# A nanobody against a bacterial DUF4258 protein, swap by swap

The surface this nanobody covers on its target, a bacterial DUF4258 domain-containing protein, is built mostly from beta strands, with helices and loops supplying the rest. It offers aromatic rings, methionines, some charged side chains and backbone groups available for hydrogen bonding.

The target sequence: MSKIGVHPRVARRHPEVTPEDVAAAMRGMISYRQRPTGEWLAVGLDGRGRLIELVYQYDEEDDFFFVFHGMTPPSGKTLRELGLER

The starting nanobody: DVQLVESGGGLVQPGGSLRLSCAASGFTFKPNSLGWFRQAPGKEREFIGAIRLMFGNTYYADSEQGRFTISRDNSKNTLYLQMNSLRPEDTAVYYCAKQPQGNSLLGLASTYDYWGQGTLVTVSS

Every structure and binding outcome here comes from computation rather than measurement. Each trial makes one or two swaps in the incumbent, the best design so far. Residues are numbered sequentially along each chain, not by an antibody scheme.

## CDR1 and the other binding loops on the target's strands

Trial 1 swaps Lys30 to Arg in CDR1, and the swap raises predicted affinity. Both side chains lie against the target's Tyr58 and form a salt bridge with its Asp63. In this model, arginine gives up a hydrogen bond to target Ser2 and reaches target Phe65. Its flat, charged tip may suit a site that is both acidic and aromatic. Arg30 is carried forward.

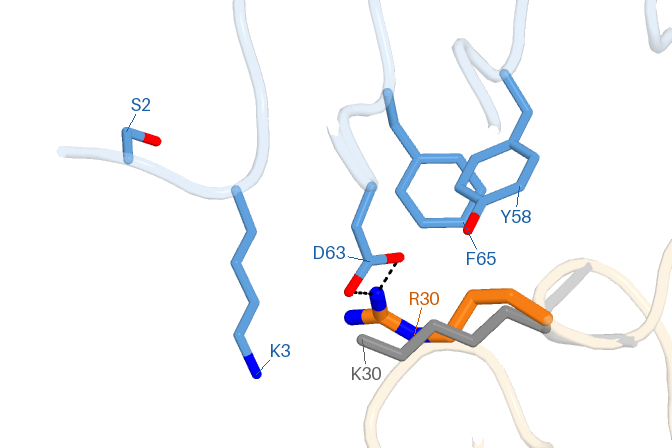
Lys30 to Arg, with the old side chain in gray, the new one in orange, and target residues including Ser2, Tyr58, Asp63 and Phe65 in blue. Dashes in these pictures mark polar contacts in a single prediction; some don't hold up in repeat predictions, and the text doesn't count them.

Trial 2 pairs Arg52 to Ser in CDR2 with Asn103 to Asp in CDR3, and predicted engagement fades sharply. In the incumbent, Arg52 hydrogen-bonds to the backbone of target Met29, while Asn103 only grazes target Ile30 and Ser31. Serine may be too short to replace arginine, but the variant cannot be placed reliably and either swap could be responsible. Neither is kept.

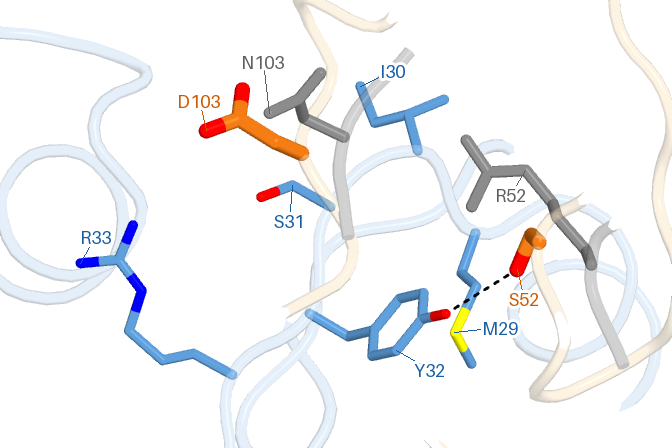
Arg52 to Ser and Asn103 to Asp, beside the target stretch from Met29 to Arg33.

Trial 3 combines Pro31 to Ala with Pro100 to Glu. My read of the prediction: probably a large gain in affinity. Pro31 rests against the target's Trp40, Tyr58 and Phe65, and its backbone bonds to target Tyr32. Alanine keeps only the Trp40 contact, and binder position 100, in CDR3, has no consistent contact before or after. The contacts don't explain the gain. Both swaps enter the incumbent.

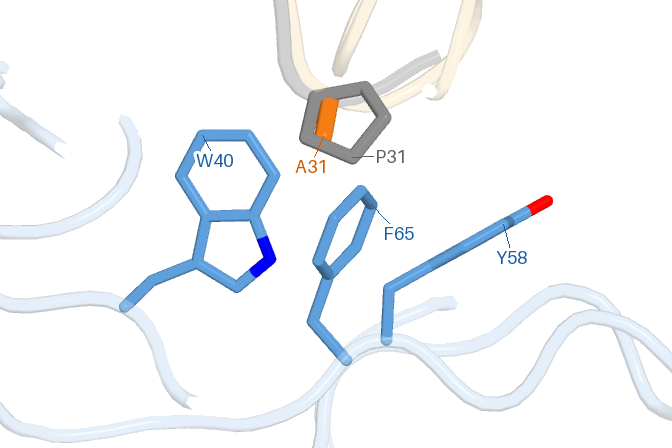
Pro31 to Ala, with target Trp40, Tyr58 and Phe65.

Trial 4 takes Ala31 to Leu and Asn32 to Trp. According to the prediction, this variant binds far worse than the incumbent. Leucine extends beyond target Trp40 to Tyr58 and Phe65, and the new tryptophan leans on Trp40, which asparagine only brushed. CDR2 contacts shift too: Arg52 bonds to the target backbone at Ile30 instead of Met29, and Met54 leaves target Met26. The added bulk may disturb how the binder sits. Both swaps are dropped.

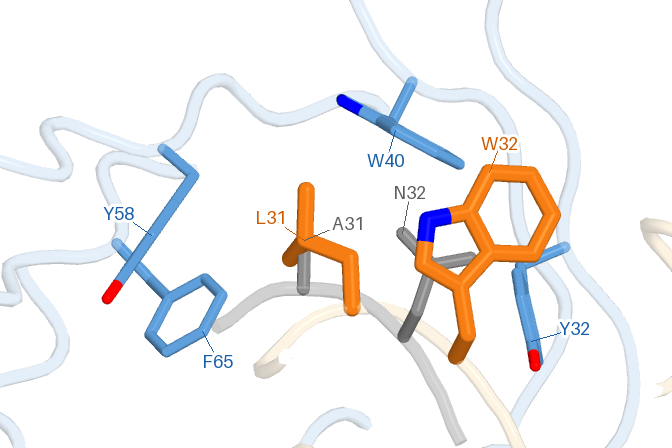
Ala31 to Leu and Asn32 to Trp, among target Tyr32, Trp40, Tyr58 and Phe65.

## Around the target's Ser31 and Tyr32

Trial 5 swaps Gly102 to Tyr in CDR3, which lowers predicted affinity. Glycine's backbone hydrogen-bonds to target Ser31 and pairs with the backbone of target Tyr32. Tyrosine preserves that pairing and adds packing along the target from Ile30 to Tyr32. However, the Ser31 bond disappears, as does the backbone bond between binder Ser104 and target Ile30. A side chain here seems to hinder the close approach of the two backbones, and Gly102 stays.

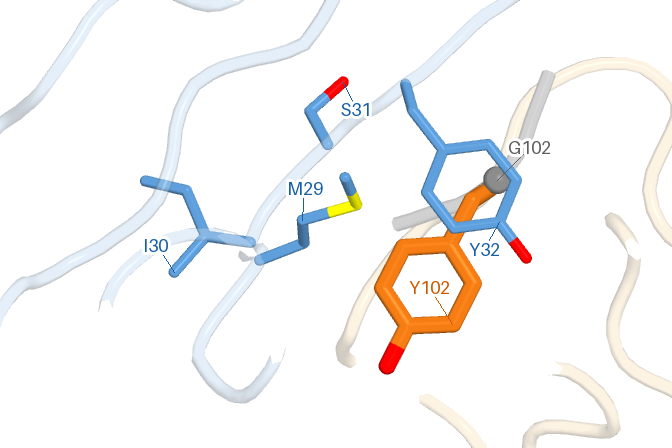
Gly102 to Tyr, alongside target Met29, Ile30, Ser31 and Tyr32.

Trial 6 brings Ser33 to Thr and Asn103 to Thr, and modelled engagement likely remains steady. Thr33 retains serine's backbone bond to target Tyr32 and adds one from its side chain. Thr103, much like the asparagine, only skims target Ile30. The swaps may each matter little, or they may cancel. The incumbent is unchanged.

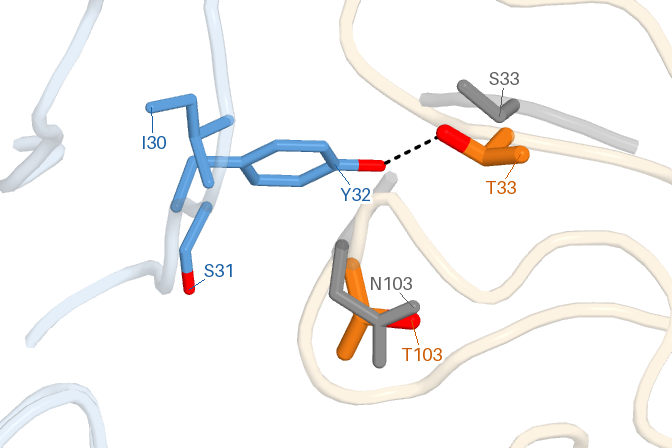
Ser33 to Thr and Asn103 to Thr, near target Ile30, Ser31 and Tyr32.

Trial 7 joins Ser33 to Thr with Asn32 to Ser. My read of the model: probably a gain in affinity. Thr33 again adds its hydrogen bond to target Tyr32, while Ser32 sheds asparagine's faint contact with target Trp40. Nearby, binder Thr28 now meets Trp40, and the backbone of binder Ala31 bonds to Tyr32. The smaller residue at 32 may let CDR1 settle closer, though it is not tested alone. Both swaps are carried forward.

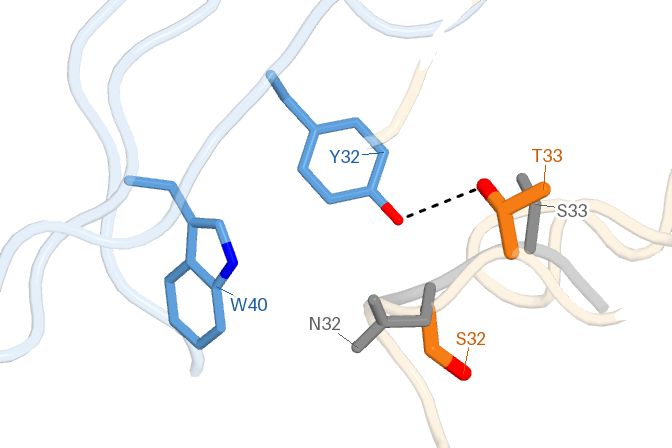
Asn32 to Ser and Ser33 to Thr, with target Tyr32 and Trp40.

Trial 8 couples Arg52 to His with Gly102 to Tyr, and the variant is predicted to bind far worse than the incumbent. Histidine lies against target Tyr32 and lacks arginine's bond to the Met29 backbone. The new tyrosine again trades the bond to target Ser31 for packing. That swap was unfavorable alone, and histidine may add to the cost. Neither is kept.

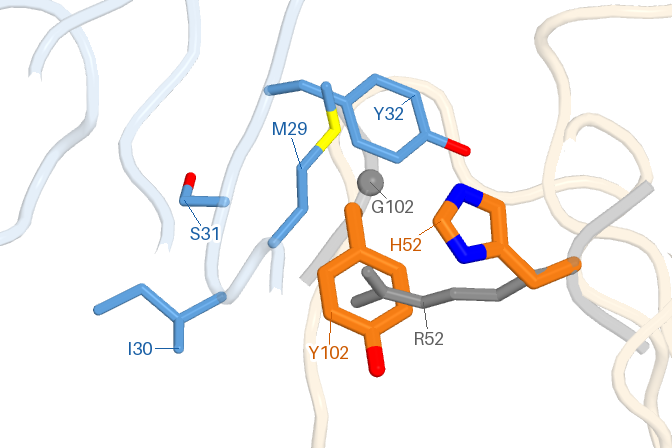
Arg52 to His and Gly102 to Tyr, beside the target stretch from Met29 to Tyr32.

## CDR1 near the target's Tyr58, and the CDR3 backbone

Trial 9 returns Arg30 to Lys and Thr33 to Ser, which lowers predicted affinity sharply. The swapped positions keep their partners: target Ser2, Tyr58 and Asp63 for lysine, and target Tyr32 for serine. Their neighbors change, with Thr28 losing target Trp40 and Ala31 losing its bond to target Tyr32. Arg30 and Thr33 stay, and together they may help position the whole loop.

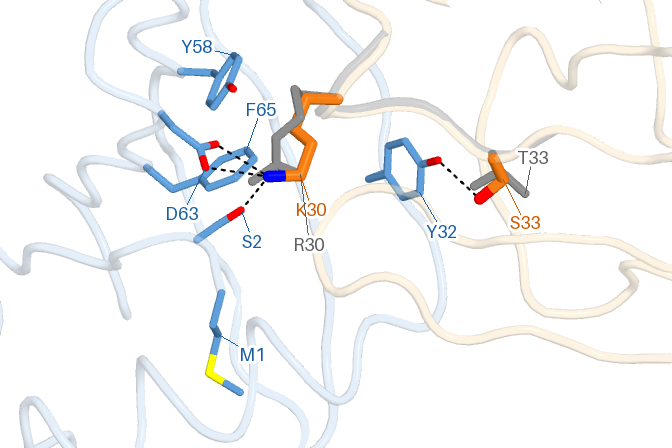
Arg30 to Lys and Thr33 to Ser, with target Ser2, Tyr32, Tyr58 and Asp63.

Trial 10 takes Arg30 to Glu and Ser32 to Tyr, and computed engagement falls steeply. No dependable pose emerges, so the explanation rests on chemistry. Glutamate would put a negative charge near target Asp63, where arginine makes a salt bridge. Tyrosine would add a large ring where serine only grazes target Tyr32. The incumbent stands.

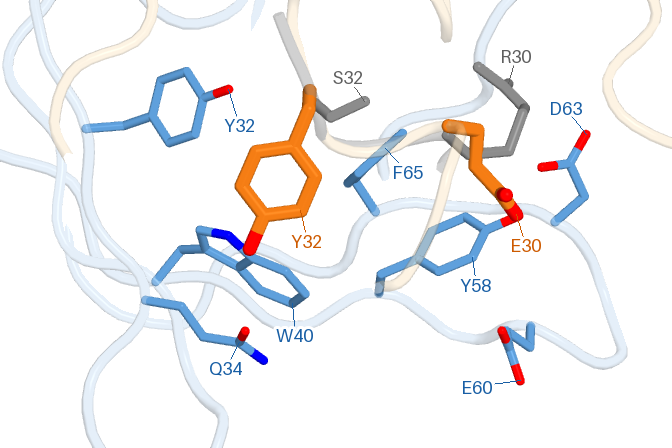
Arg30 to Glu and Ser32 to Tyr, laid onto the incumbent's pose near target Tyr32, Trp40, Tyr58, Glu60 and Asp63.

Trial 11 swaps Gly102 to Pro. I read the prediction as a large loss in affinity. Proline lacks a backbone amide hydrogen and restricts the loop's shape, either of which could upset glycine's bonds to target Ser31 and Tyr32. The variant's pose is too uncertain to confirm this. Glycine remains.

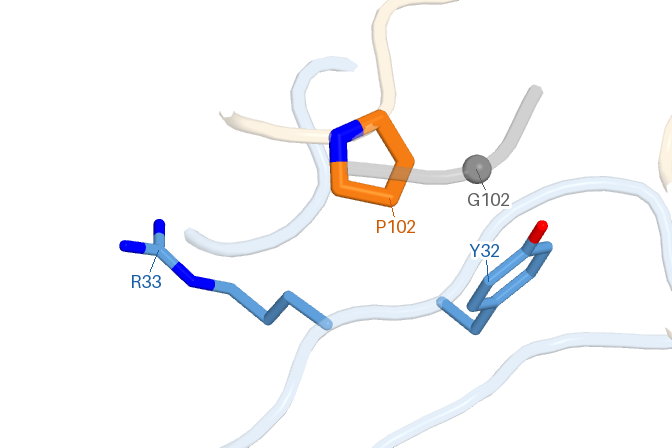
Gly102 to Pro, next to target Tyr32 and Arg33.

Trial 12 pairs Thr28 to Asn with Thr33 to Ile, and by the prediction this variant binds far worse than the incumbent. Thr28 sits against target Trp40 and Tyr58, which may suit the more polar asparagine less well. Isoleucine branches like Thr33 but has no hydroxyl to offer target Tyr32. With no reliable placement, both ideas are tentative. The swaps are discarded.

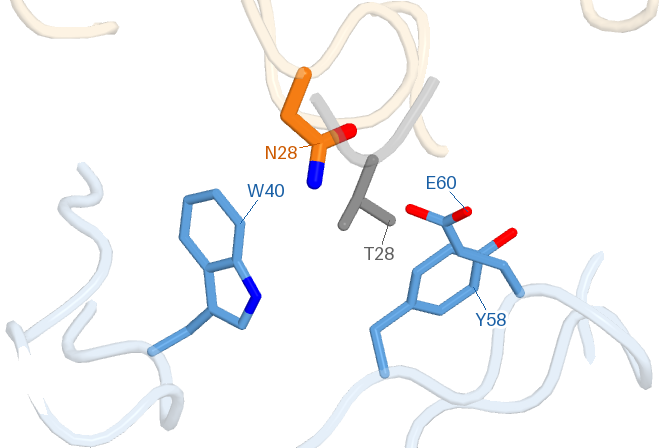
Thr28 to Asn, with target Trp40, Tyr58 and Glu60.

## The target's helices and the stretch around its Met29

Trial 13 combines Arg52 to Leu with Gln101 to Glu, greatly lowering predicted affinity. Gln101 lies against the target's Arg33 and Leu82, hydrogen-bonding to its Ser31 and to the Leu82 backbone. Glutamate has a similar shape but cannot donate hydrogen bonds from its charged side chain, and leucine cannot replace arginine's bond to target Met29. Those are plausible costs, though the model finds no convincing pose. The incumbent holds.

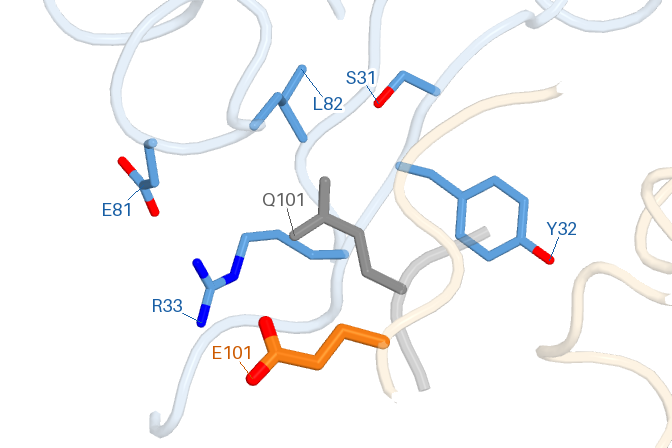
Gln101 to Glu, among target Ser31, Tyr32, Arg33, Glu81 and Leu82.

Trial 14 takes Phe55 to Trp and Gly102 to Met, and engagement is expected to fade markedly. In CDR2, tryptophan keeps the target's Ile4 and Arg27, but trades packing against its Ser2 and Met26 for contact with Phe65 and a bond to the Met26 backbone. Met102 spreads along the target from Met29 to Tyr32 without glycine's hydrogen bonds. Binder Arg30 and Met54 also lose their bonds to target Ser2. The new contacts apparently fail to compensate, and neither swap is kept.

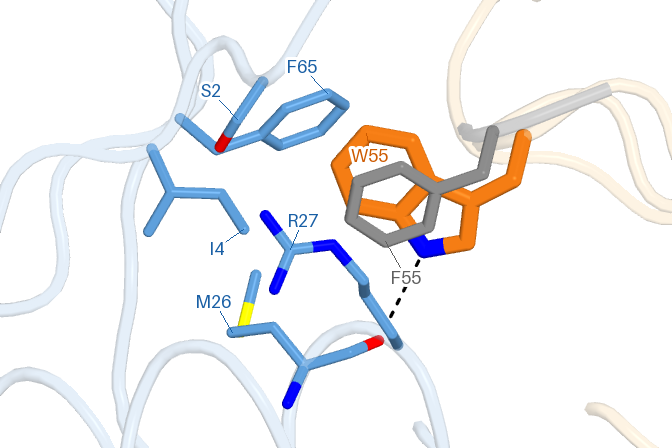
Phe55 to Trp, with target Ser2, Ile4, Met26, Arg27 and Phe65.

Trial 15 joins Thr33 to Phe with Arg52 to Leu. My read of the computed result: probably a large loss in affinity. Phenylalanine presses against target Met29 and Tyr32, keeping the backbone bond to Tyr32 but losing the hydroxyl's. Leu52 finds no lasting partner, and Gln101 loses its bond to target Ser31. Hydrophobic bulk again seems a poor substitute for polar contacts. The incumbent stays.

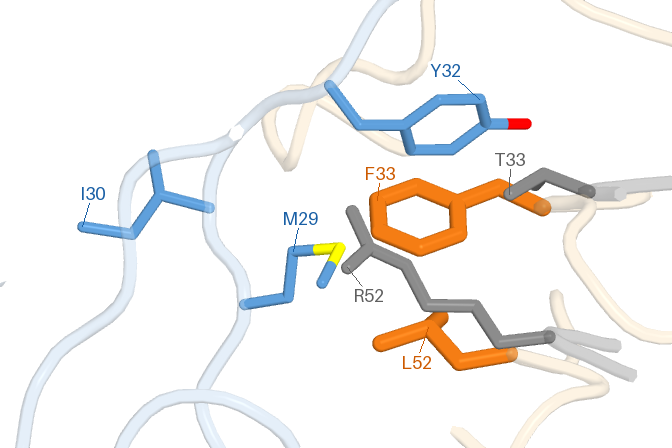
Thr33 to Phe and Arg52 to Leu, near target Met29, Ile30 and Tyr32.

Trial 16 swaps Gln99 to Asn and Asn103 to Phe, and the prediction has this variant binding far worse than the incumbent. Asn99 brushes target Tyr32, where glutamine had no consistent contact. Phe103 turns a glancing touch on target Ile30 into packing and a backbone bond. Meanwhile, Arg52 lets go of target Met29, and Gln101 loses target Arg33 and its bond to Leu82. A closer local fit may come at the expense of these other contacts. Neither swap is adopted.

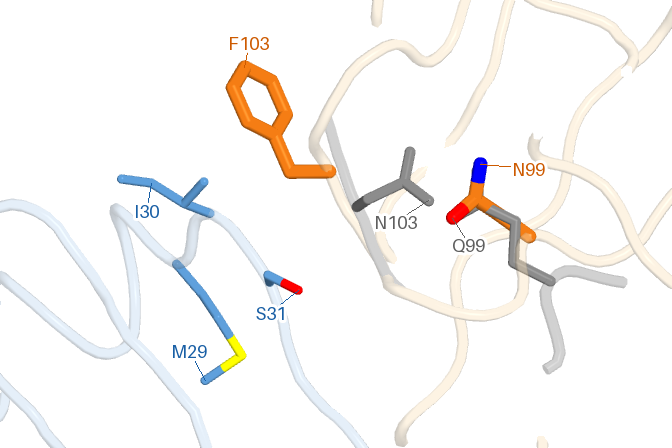
Gln99 to Asn and Asn103 to Phe, beside target Met29, Ile30 and Ser31.

## The interface as a whole

The best design is the incumbent from trial 7, carrying Lys30 to Arg, Pro31 to Ala, Asn32 to Ser, Ser33 to Thr and Pro100 to Glu. It is predicted to bind far better than the start, with moderate confidence in the modelled interface.

Its sequence: DVQLVESGGGLVQPGGSLRLSCAASGFTFRASTLGWFRQAPGKEREFIGAIRLMFGNTYYADSEQGRFTISRDNSKNTLYLQMNSLRPEDTAVYYCAKQEQGNSLLGLASTYDYWGQGTLVTVSS

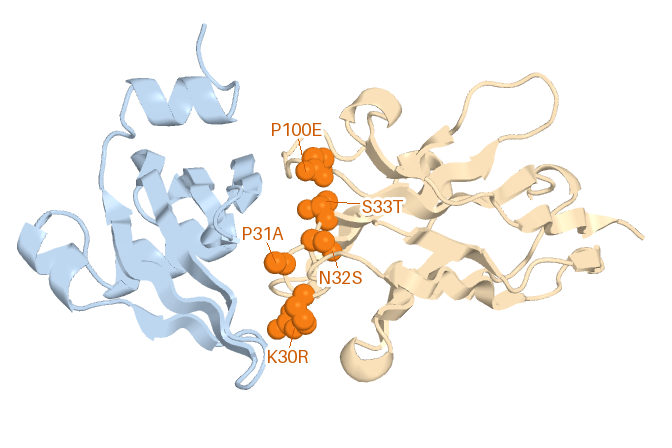
The final complex, with the target in pale blue, the binder in pale orange and the side chains that differ from the start as orange spheres.

In CDR1, the predictions favor arginine at 30 beside target Asp63, small residues at 31 and 32, and threonines at 28 and 33, the first against target Trp40 and Tyr58 and the second bonding to target Tyr32. In CDR2, they favor a long hydrogen-bond donor, Arg52, reaching the target's backbone. Met54 and Phe55 supply hydrophobic packing around target Met26, though neither is tested alone. In CDR3, they favor Gln101's neutral amide and a glycine at 102, which along with Ser104 pairs with the target's backbone.

Only positions 30 and 102 are probed by single swaps, so the other preferences are less certain. On the whole, the predictions argue against acidic residues at 30 and 101, bulk at 31 to 33, shorter side chains at 52, and proline or large side chains at 102. Extra packing is disfavored here when it costs the hydrogen bonds along the target from Met29 to Tyr32.